User: The target is an acylphosphatase from Methanolacinia: MAMAQDTDASGITEEQTPRLKTIEAYVTGKVQGVGFRACVRRIASQLSITGEVMNLEDGRVCIRASGDDIIIDKFLSSLQECPRAHIRDIDIYEKEPMDYEDFEIVRVY
The starting binder is a nanobody: QVQLVESGGGLVQVGGSLRLSCVVSGSIFIIMTAGWYRQAPGKRREMVADINKYGTTNYAGSVKGRFTISRDNAKKTSYLQMNNVKPEDTGVYYCRLELLGEYWGQGTQVTVSS

Predicted starting complex, target first:
């Protein structure tokens, strides 16, 4: 799960280390009762994204995702392909980086 | 998975108009910020205009009042309408998309001739 760190001591080039980003995304649309959370978990596992997904009482789905920024973009793009779901919008908030152990479907209360 | 294709570049006379298009693959376009940048020979790439998912626009001072950025989410396309073009508008115009990362097109040449 953790990304490999490359500590090159050449001294000429600043080391380029992928940074762990954590987002909290709120997905609006036809996203509950259609197998969406299972699809989210499956795609997250395929892309080595860690975090969690949950249904909210207001009908949205909340996703917390940690990974590289480009991989998170691919993850969000891949959610558009989930069968039976229809995403209308995703509101994204950057959060303090957090290293999750895996990707879990969680229950609110 | 995100791919960008610019079109609409070419020769235009001073004072003329040109419309650039950037077609984007994938539904993720609707949540991205779309923009246009340009690079003249020997100069740095500079921002021209951008438009966020809510339709809020920003323009470089040198193009404000002459250029208009817009987006069509159904067609997954951003547009740059260039009016009253000037010689300094000559350059390669790049479509840019941004979410967490950024994505660039290959560019389309705009040449303003007198």
């Amino acid at each position: 799960m953790a990304m490999a760190q490359d500590t090159d001591a050449s001294g000429i080039t600043e080391e380029q280390t992928p940074r762990l980003k954590t987002i909290e995304a709120y997905v609006t649309g036809k996203v509950q009762g259609v197998g969406f959370r299972a699809c989210v978990r499956r795609i997250a596992s395929q892309l080595s994204i860690t975090g969690e997904v949950m249904n909210l009482e207001d009908g949205r789905v909340c996703i917390r995702a940690s990974g590289d920024d480009i991989i998170i973009d691919k993850f969000l793009s891949s959610l558009q392909e989930c069968p039976r779901a229809h995403i209308r919008d995703i509101d994204i908030y950057e959060k303090e980086p957090m290293d999750y152990e895996d990707f879990e479907i969680v229950r609110v209360y | 998975q995100v791919q960008l294709v610019e079109s609409g570049g070419g020769l235009v006379q001073v004072g003329g108009s040109l419309r650039l298009s950037c077609v984007v693959s994938g539904s993720i376009f609707i949540i991205m910020t779309a923009g246009w940048y340009r690079q003249a020979p020997g100069k740095r790439r500079e921002m021209v205009a951008d438009i966020n998912k809510y339709g809020t626009t920003n323009y470089a001072g040198s193009v404000k009042g002459r250029f208009t950025i817009s987006r069509d989410n159904a067609k997954k396309t951003s547009y740059l309408q260039m009016n009253n073009v000037k010689p300094e508008d000559t350059g390669v115009y790049y479509c840019r998309l941004e979410l967490l990362g950024e994505y660039w097109g290959q560019g389309t040449q705009v040449t303003v001739s007198s």
How does it sit?

Expert: Structures and outcomes here are all computed, not measured, and numbering runs sequentially along each chain. The nanobody spans a target helix and neighbouring strands. In CDR1, S27 rests on the target's Q80, I28 on L76 and S77, and I31 on I90. In CDR2, K53 forms salt bridges with D89 and D91 and hydrogen-bonds to the I90 backbone. In CDR3, L99, L100 and Y103 cover a patch including the target's I23, I70, I72 and I92, while Y103 and the backbone of L100 and G101 hydrogen-bond to D73.

User: Is S27→A neutral for predicted binding?

Expert: No, it's beneficial. Alanine only grazes the target's S77 and Q80, but neighbouring I28 trades L76 for Q80 and gains a backbone hydrogen bond to S77. The loop may settle better. This becomes the working design.

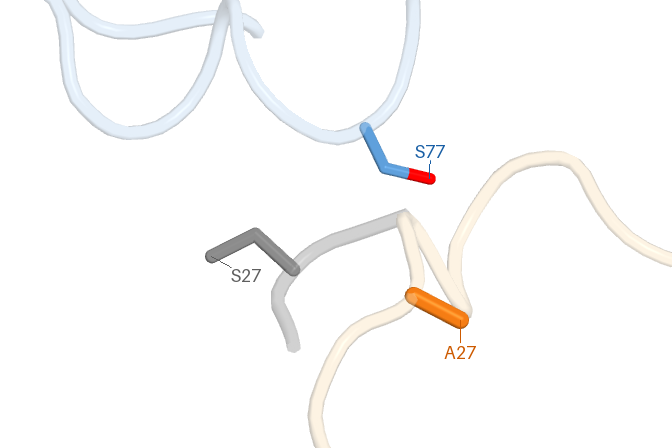
S27→A beside S77, with the old side chain gray, the new one orange and target residues blue. Dashes in these pictures mark polar contacts in a single prediction; the text goes by what most predictions agree on, which may be fewer bonds.

User: What's the predicted effect of I28→S + I30→K + I31→N + G101→Y?

Expert: Negative, strongly, with no reliable pose. The CDR1 isoleucines lay along the target's S77, Q80 and I87 to I90. Polar replacements probably sacrifice nonpolar packing, though tyrosine could also crowd D73.

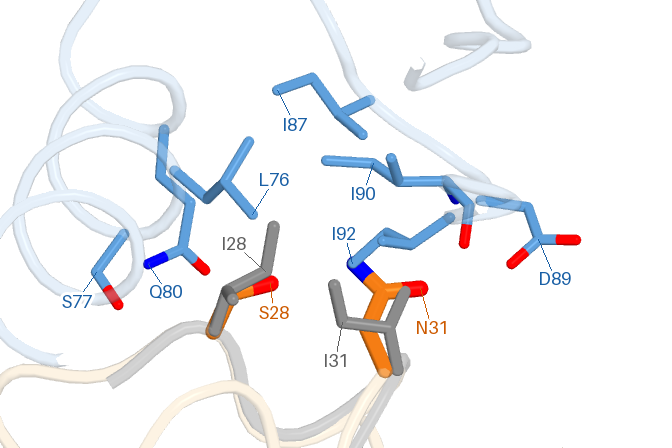
I28→S and I31→N overlaid on the earlier pose, near S77, Q80 and I90.

User: Does I30→F + N58→K lose predicted affinity?

Expert: No, it gains, and both substitutions are kept. I30 only brushed the target's I87 and R88, whereas the flat ring lies against R88. L100 also reaches E94, although I28 loses its hydrogen bond and I31 leaves D89. Position 58 makes no lasting contact either way, so F30 is the likelier contributor, though it isn't tested alone.

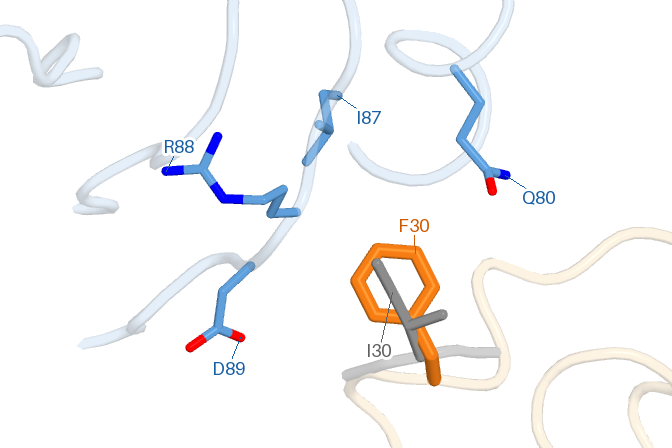
I30→F near the target's I87 and R88.

User: Is G101→A a predicted upgrade over the working design?

Expert: No, it's a sideways move, and isn't adopted. The backbone still bonds to the target's D73. The new methyl meets I70, but Y103 lets go of I70, so the changes may cancel.

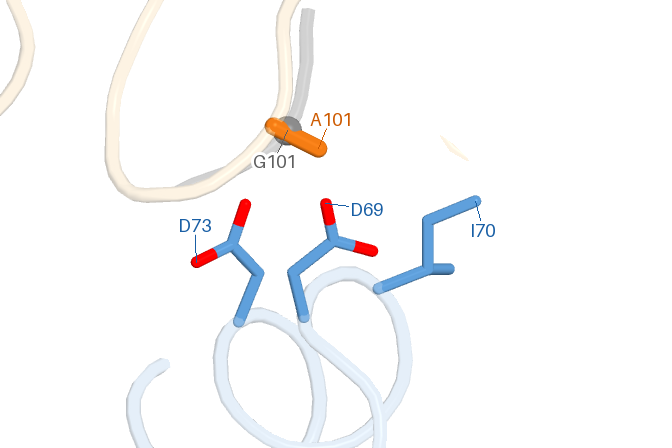
G101→A beside the target's I70 and D73.

User: Is G26→P + I28→F neutral in the model?

Expert: No, it's very detrimental. Phenylalanine adds the target's L76, I87 and I90 to isoleucine's S77 and Q80, but F30 comes off R88, and proline loses glycine's faint touch on S77. The ring may displace its neighbour, or proline may constrain the loop.

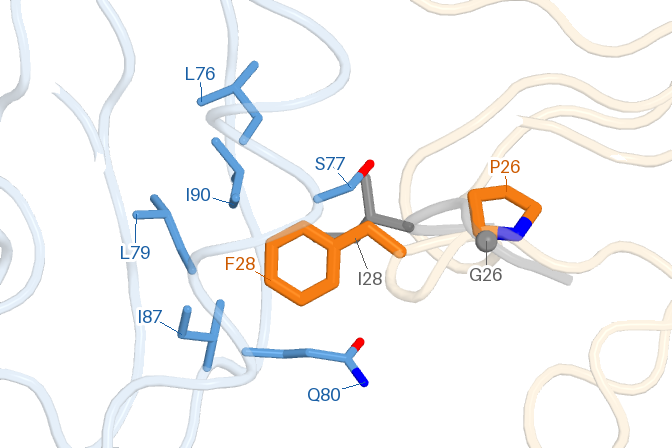
G26→P and I28→F near the target's L76, S77, Q80 and I90.

User: What's the predicted effect of A27→L + Y54→D + G55→D + G101→A?

Expert: Positive, giving a new working design. L27 still only skims the target's S77 and Q80, but I28 regains its bond to S77. A101 again takes over I70 from Y103. Y54's hydrogen bond to D91 disappears, and neither aspartate holds a contact. Since G101→A alone was neutral, the gain probably involves the other substitutions, which this round can't separate.

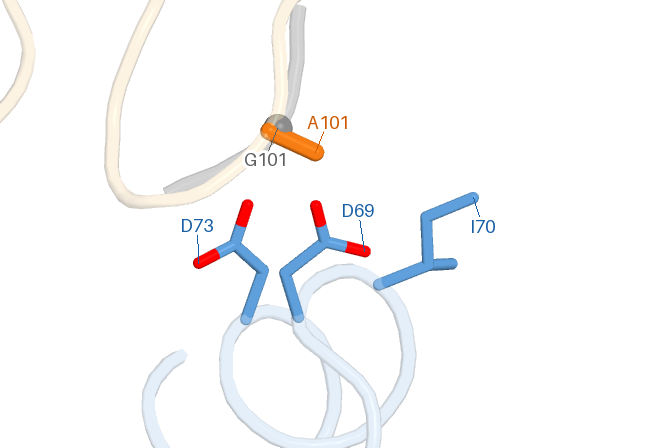
G101→A with the target's D69, I70 and D73.

User: Does G26→T + F30→Y + I31→V + Y103→R lose modelled affinity?

Expert: Yes, heavily, and the pose becomes uncertain. F30 lay on the target's I87 and R88, I31 on I90, and Y103 both pressed against and hydrogen-bonded to D73. Arginine might seem suited to an aspartate, but it replaces that ring. No single cause can be assigned.

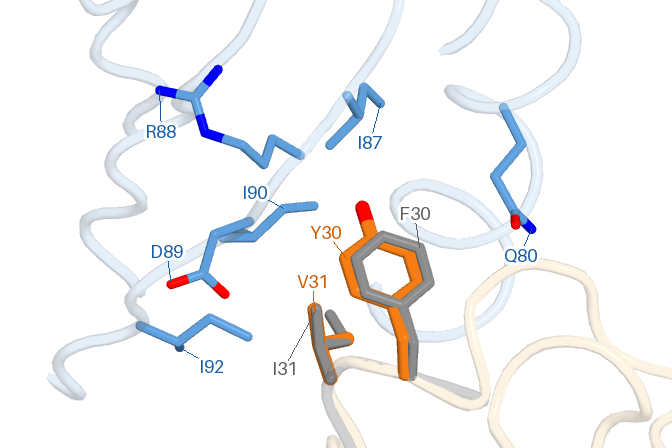
F30→Y and I31→V overlaid on the earlier pose, near I87, R88 and I90.

User: Is L27→M + I31→M + L99→M + A101→L a predicted upgrade?

Expert: No, it's a steep downgrade, without a dependable pose. I31 fitted against the target's I90, L99 against D73 and I92, and A101 against I70. All the replacements are hydrophobic, so shape may be the trouble: methionine is flexible, and leucine much bulkier than alanine.

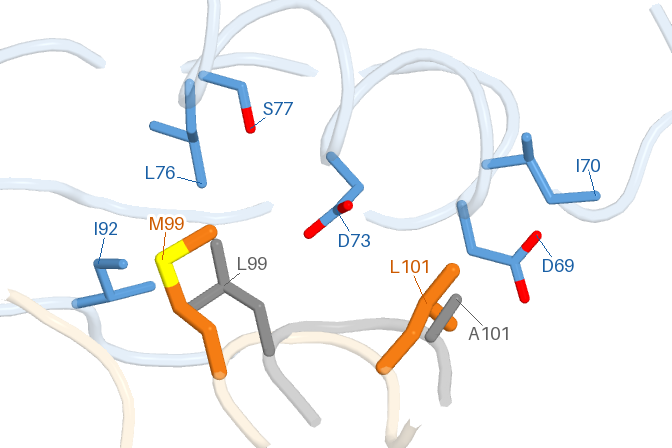
A101→L and L99→M near the target's I70, D73 and I92.

User: Is L27→S neutral for computed binding?

Expert: No, it's detrimental. Both residues merely brush the target's S77 and Q80, yet serine costs the hydrogen bonds from I28 to S77 and from K53 to I90. Together with the first round, this suggests position 27 acts indirectly, with alanine or leucine supporting the loop better than serine.

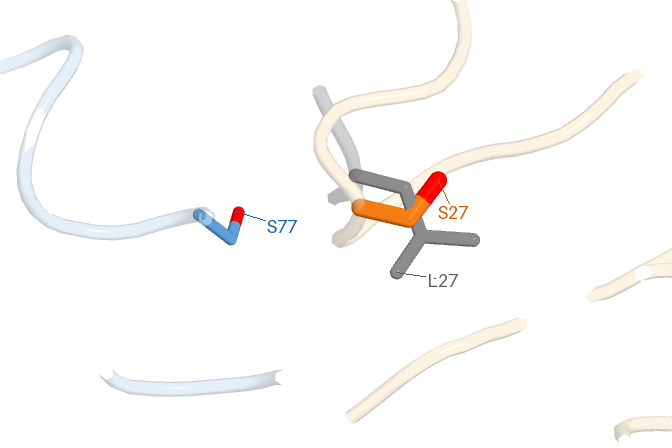
L27→S beside the target's S77.

User: What does the model make of L99→M + Y103→M?

Expert: Negative, and by a wide margin, with no trustworthy pose. Both original residues leaned on the target's D73, and L99 also on I92. Methionine cannot replace tyrosine's hydrogen bond, a plausible cost, but L99→M also appeared in an earlier poor variant.

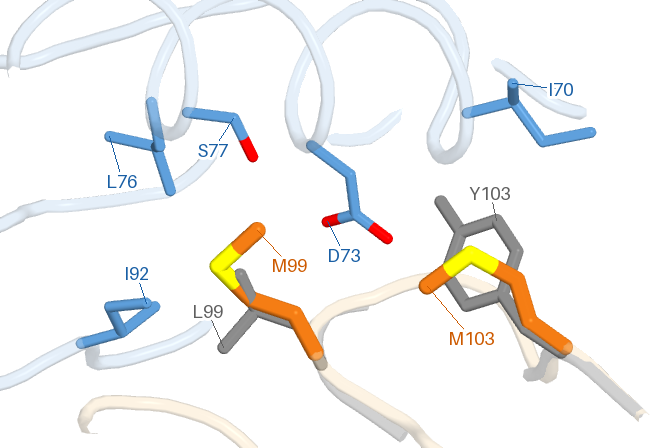
L99→M and Y103→M overlaid on the earlier pose, near D73 and I92.

User: Does L27→V + I28→V lose predicted affinity?

Expert: Yes, a great deal. V28 keeps isoleucine's contacts with the target's S77 and Q80, while V27 grazes only S77. Further away, F30 leaves I87 and K53 loses its bond to I90. Shorter side chains may shift the loop, but these modest changes don't fully explain the drop.

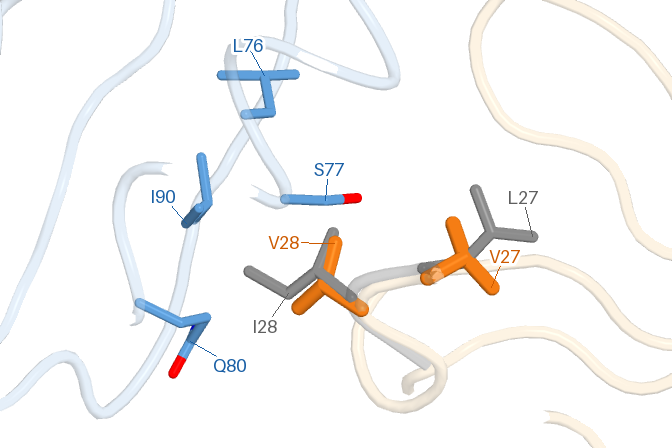
L27→V and I28→V near the target's S77 and Q80.

User: Is L27→K + L100→V + A101→F + Y103→N an upgrade in the predictions?

Expert: No, it's a major downgrade, and no convincing pose emerges. L100, A101 and Y103 all hydrogen-bonded to the target's D73. Remodelling them together may disturb that arrangement, although the new charge at 27 could also contribute.

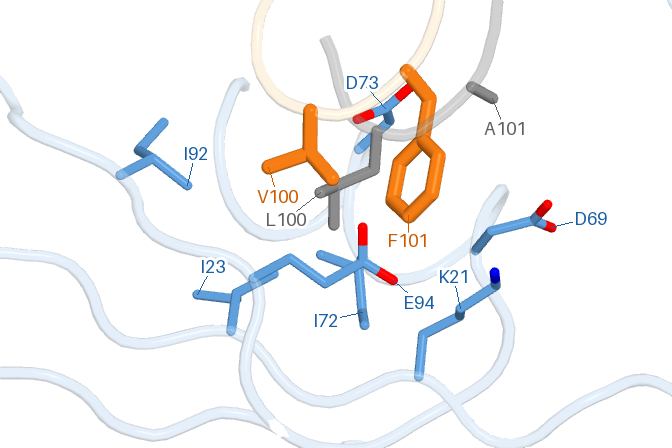
L100→V and A101→F near the target's I23, D69 and D73.

User: Is G26→R + L100→V neutral for predicted binding?

Expert: Yes, about neutral, so the working design stays. Arginine, like glycine, hardly meets the target's S77. Valine gives up I72 and E94 but retains I23, D69 and the backbone bond to D73. Unless arginine compensates, valine alone probably doesn't explain the previous round.

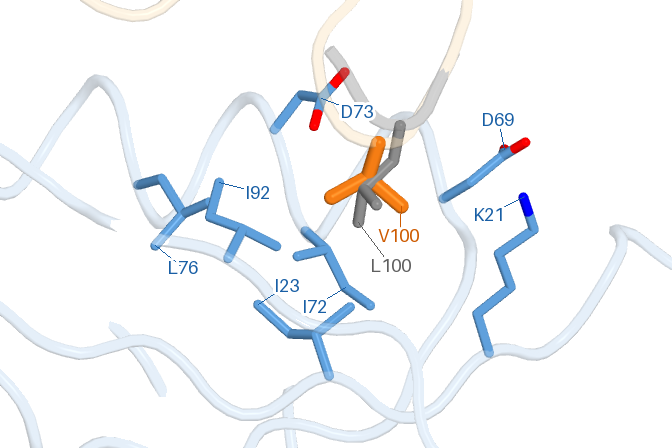
L100→V near the target's I23, D69, I72 and D73.

User: What's the computed effect of L100→W?

Expert: Strongly negative. Tryptophan swaps the target's I72 for I92 while keeping leucine's other contacts, and L99 picks up L76. The contacts offer no clear cause, but the ring may be too bulky to sit comfortably.

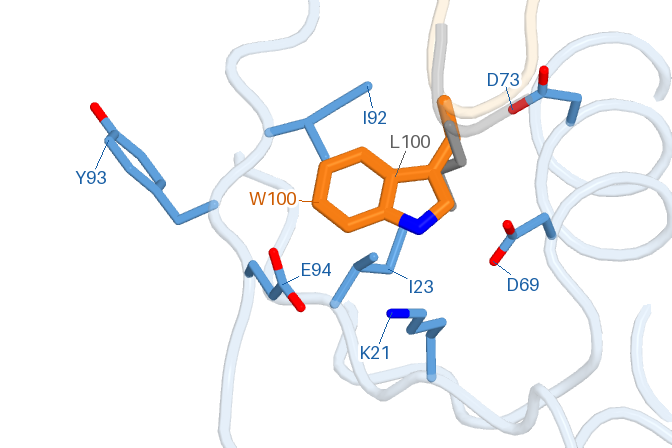
L100→W near the target's I23, I92 and E94.

User: Does L100→Y lose modelled affinity?

Expert: Yes, sharply. Tyrosine keeps all of leucine's partners and adds the target's K21 and I92. CDR1 gains contacts with L76, Q80 and D89, but L99 loses I92 and F30 loses I87. With valine apparently tolerated and both aromatics costly, this site seems to suit compact aliphatic residues, however much a ring touches.

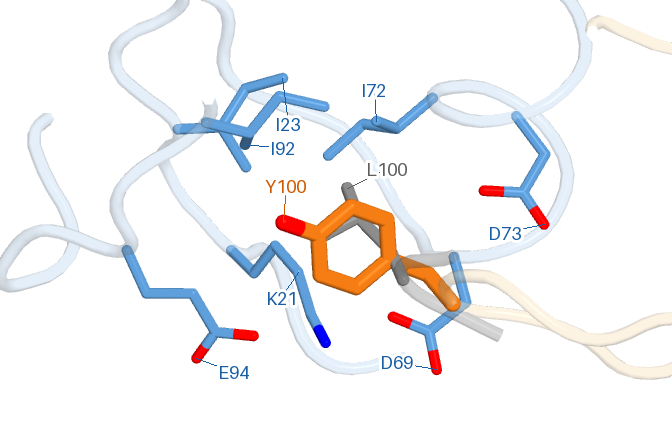
L100→Y near the target's K21, I23, I72 and I92.

User: Is L27→E + F30→L a predicted upgrade?

Expert: No, it's a large downgrade. L30 loses the ring's hold on the target's I87 and R88, E27 brushes only S77, and I28 loses both its S77 hydrogen bond and its Q80 contact. The missing ring, the charge at 27, or both could be responsible.

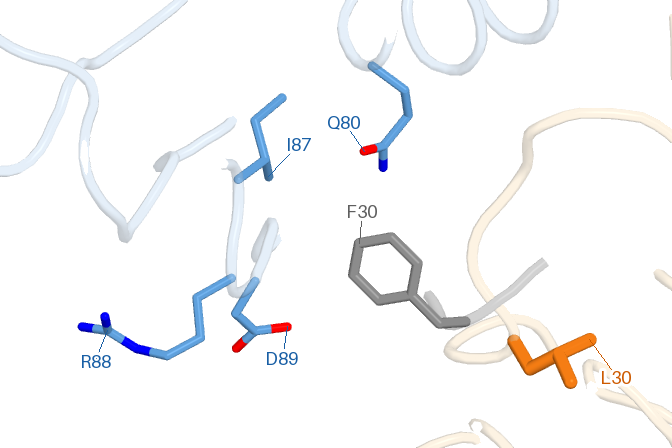
F30→L near the target's I87 and R88.

User: Which design comes out best overall?

Expert: The one from round six, carrying S27→L + I30→F + Y54→D + G55→D + N58→K + G101→A. It is predicted to bind far better than the start, with a confidently modelled interface.
Its sequence is: QVQLVESGGGLVQVGGSLRLSCVVSGLIFFIMTAGWYRQAPGKRREMVADINKDDTTKYAGSVKGRFTISRDNAKKTSYLQMNNVKPEDTGVYYCRLELLAEYWGQGTQVTVSS

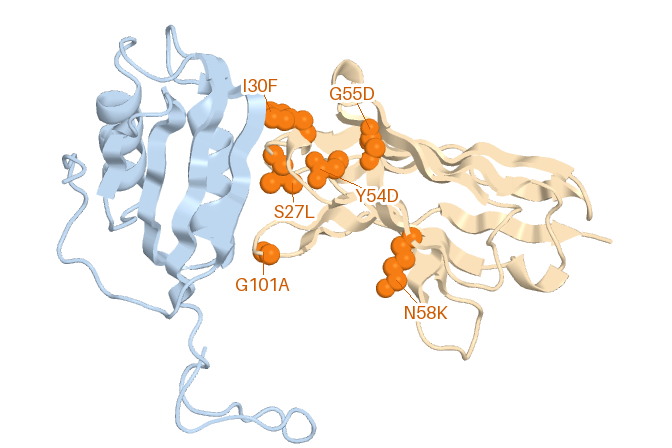
The final complex, with the target pale blue, the binder pale orange and side chains that differ from the start as orange spheres.

User: What does this target want from a binder?

Expert: The predictions favor nonpolar packing anchored by hydrogen bonds to the target's D73 and S77. In CDR3, that means L99 against I92, a compact aliphatic residue at 100 against I23, glycine or alanine at 101, and Y103 bonding to D73. In CDR1, they favor leucine or alanine over serine at 27, with I28 on S77 and Q80, F30 on I87 and R88, and I31 on I90. In CDR2, K53 supplies a positive charge for D89 and D91, though it is never varied.

The clearest things to avoid are tryptophan or tyrosine at 100 and serine at 27. Replacing I28, I31, L99 or Y103 also fares badly, but only combinations test those positions, so their individual roles are less certain.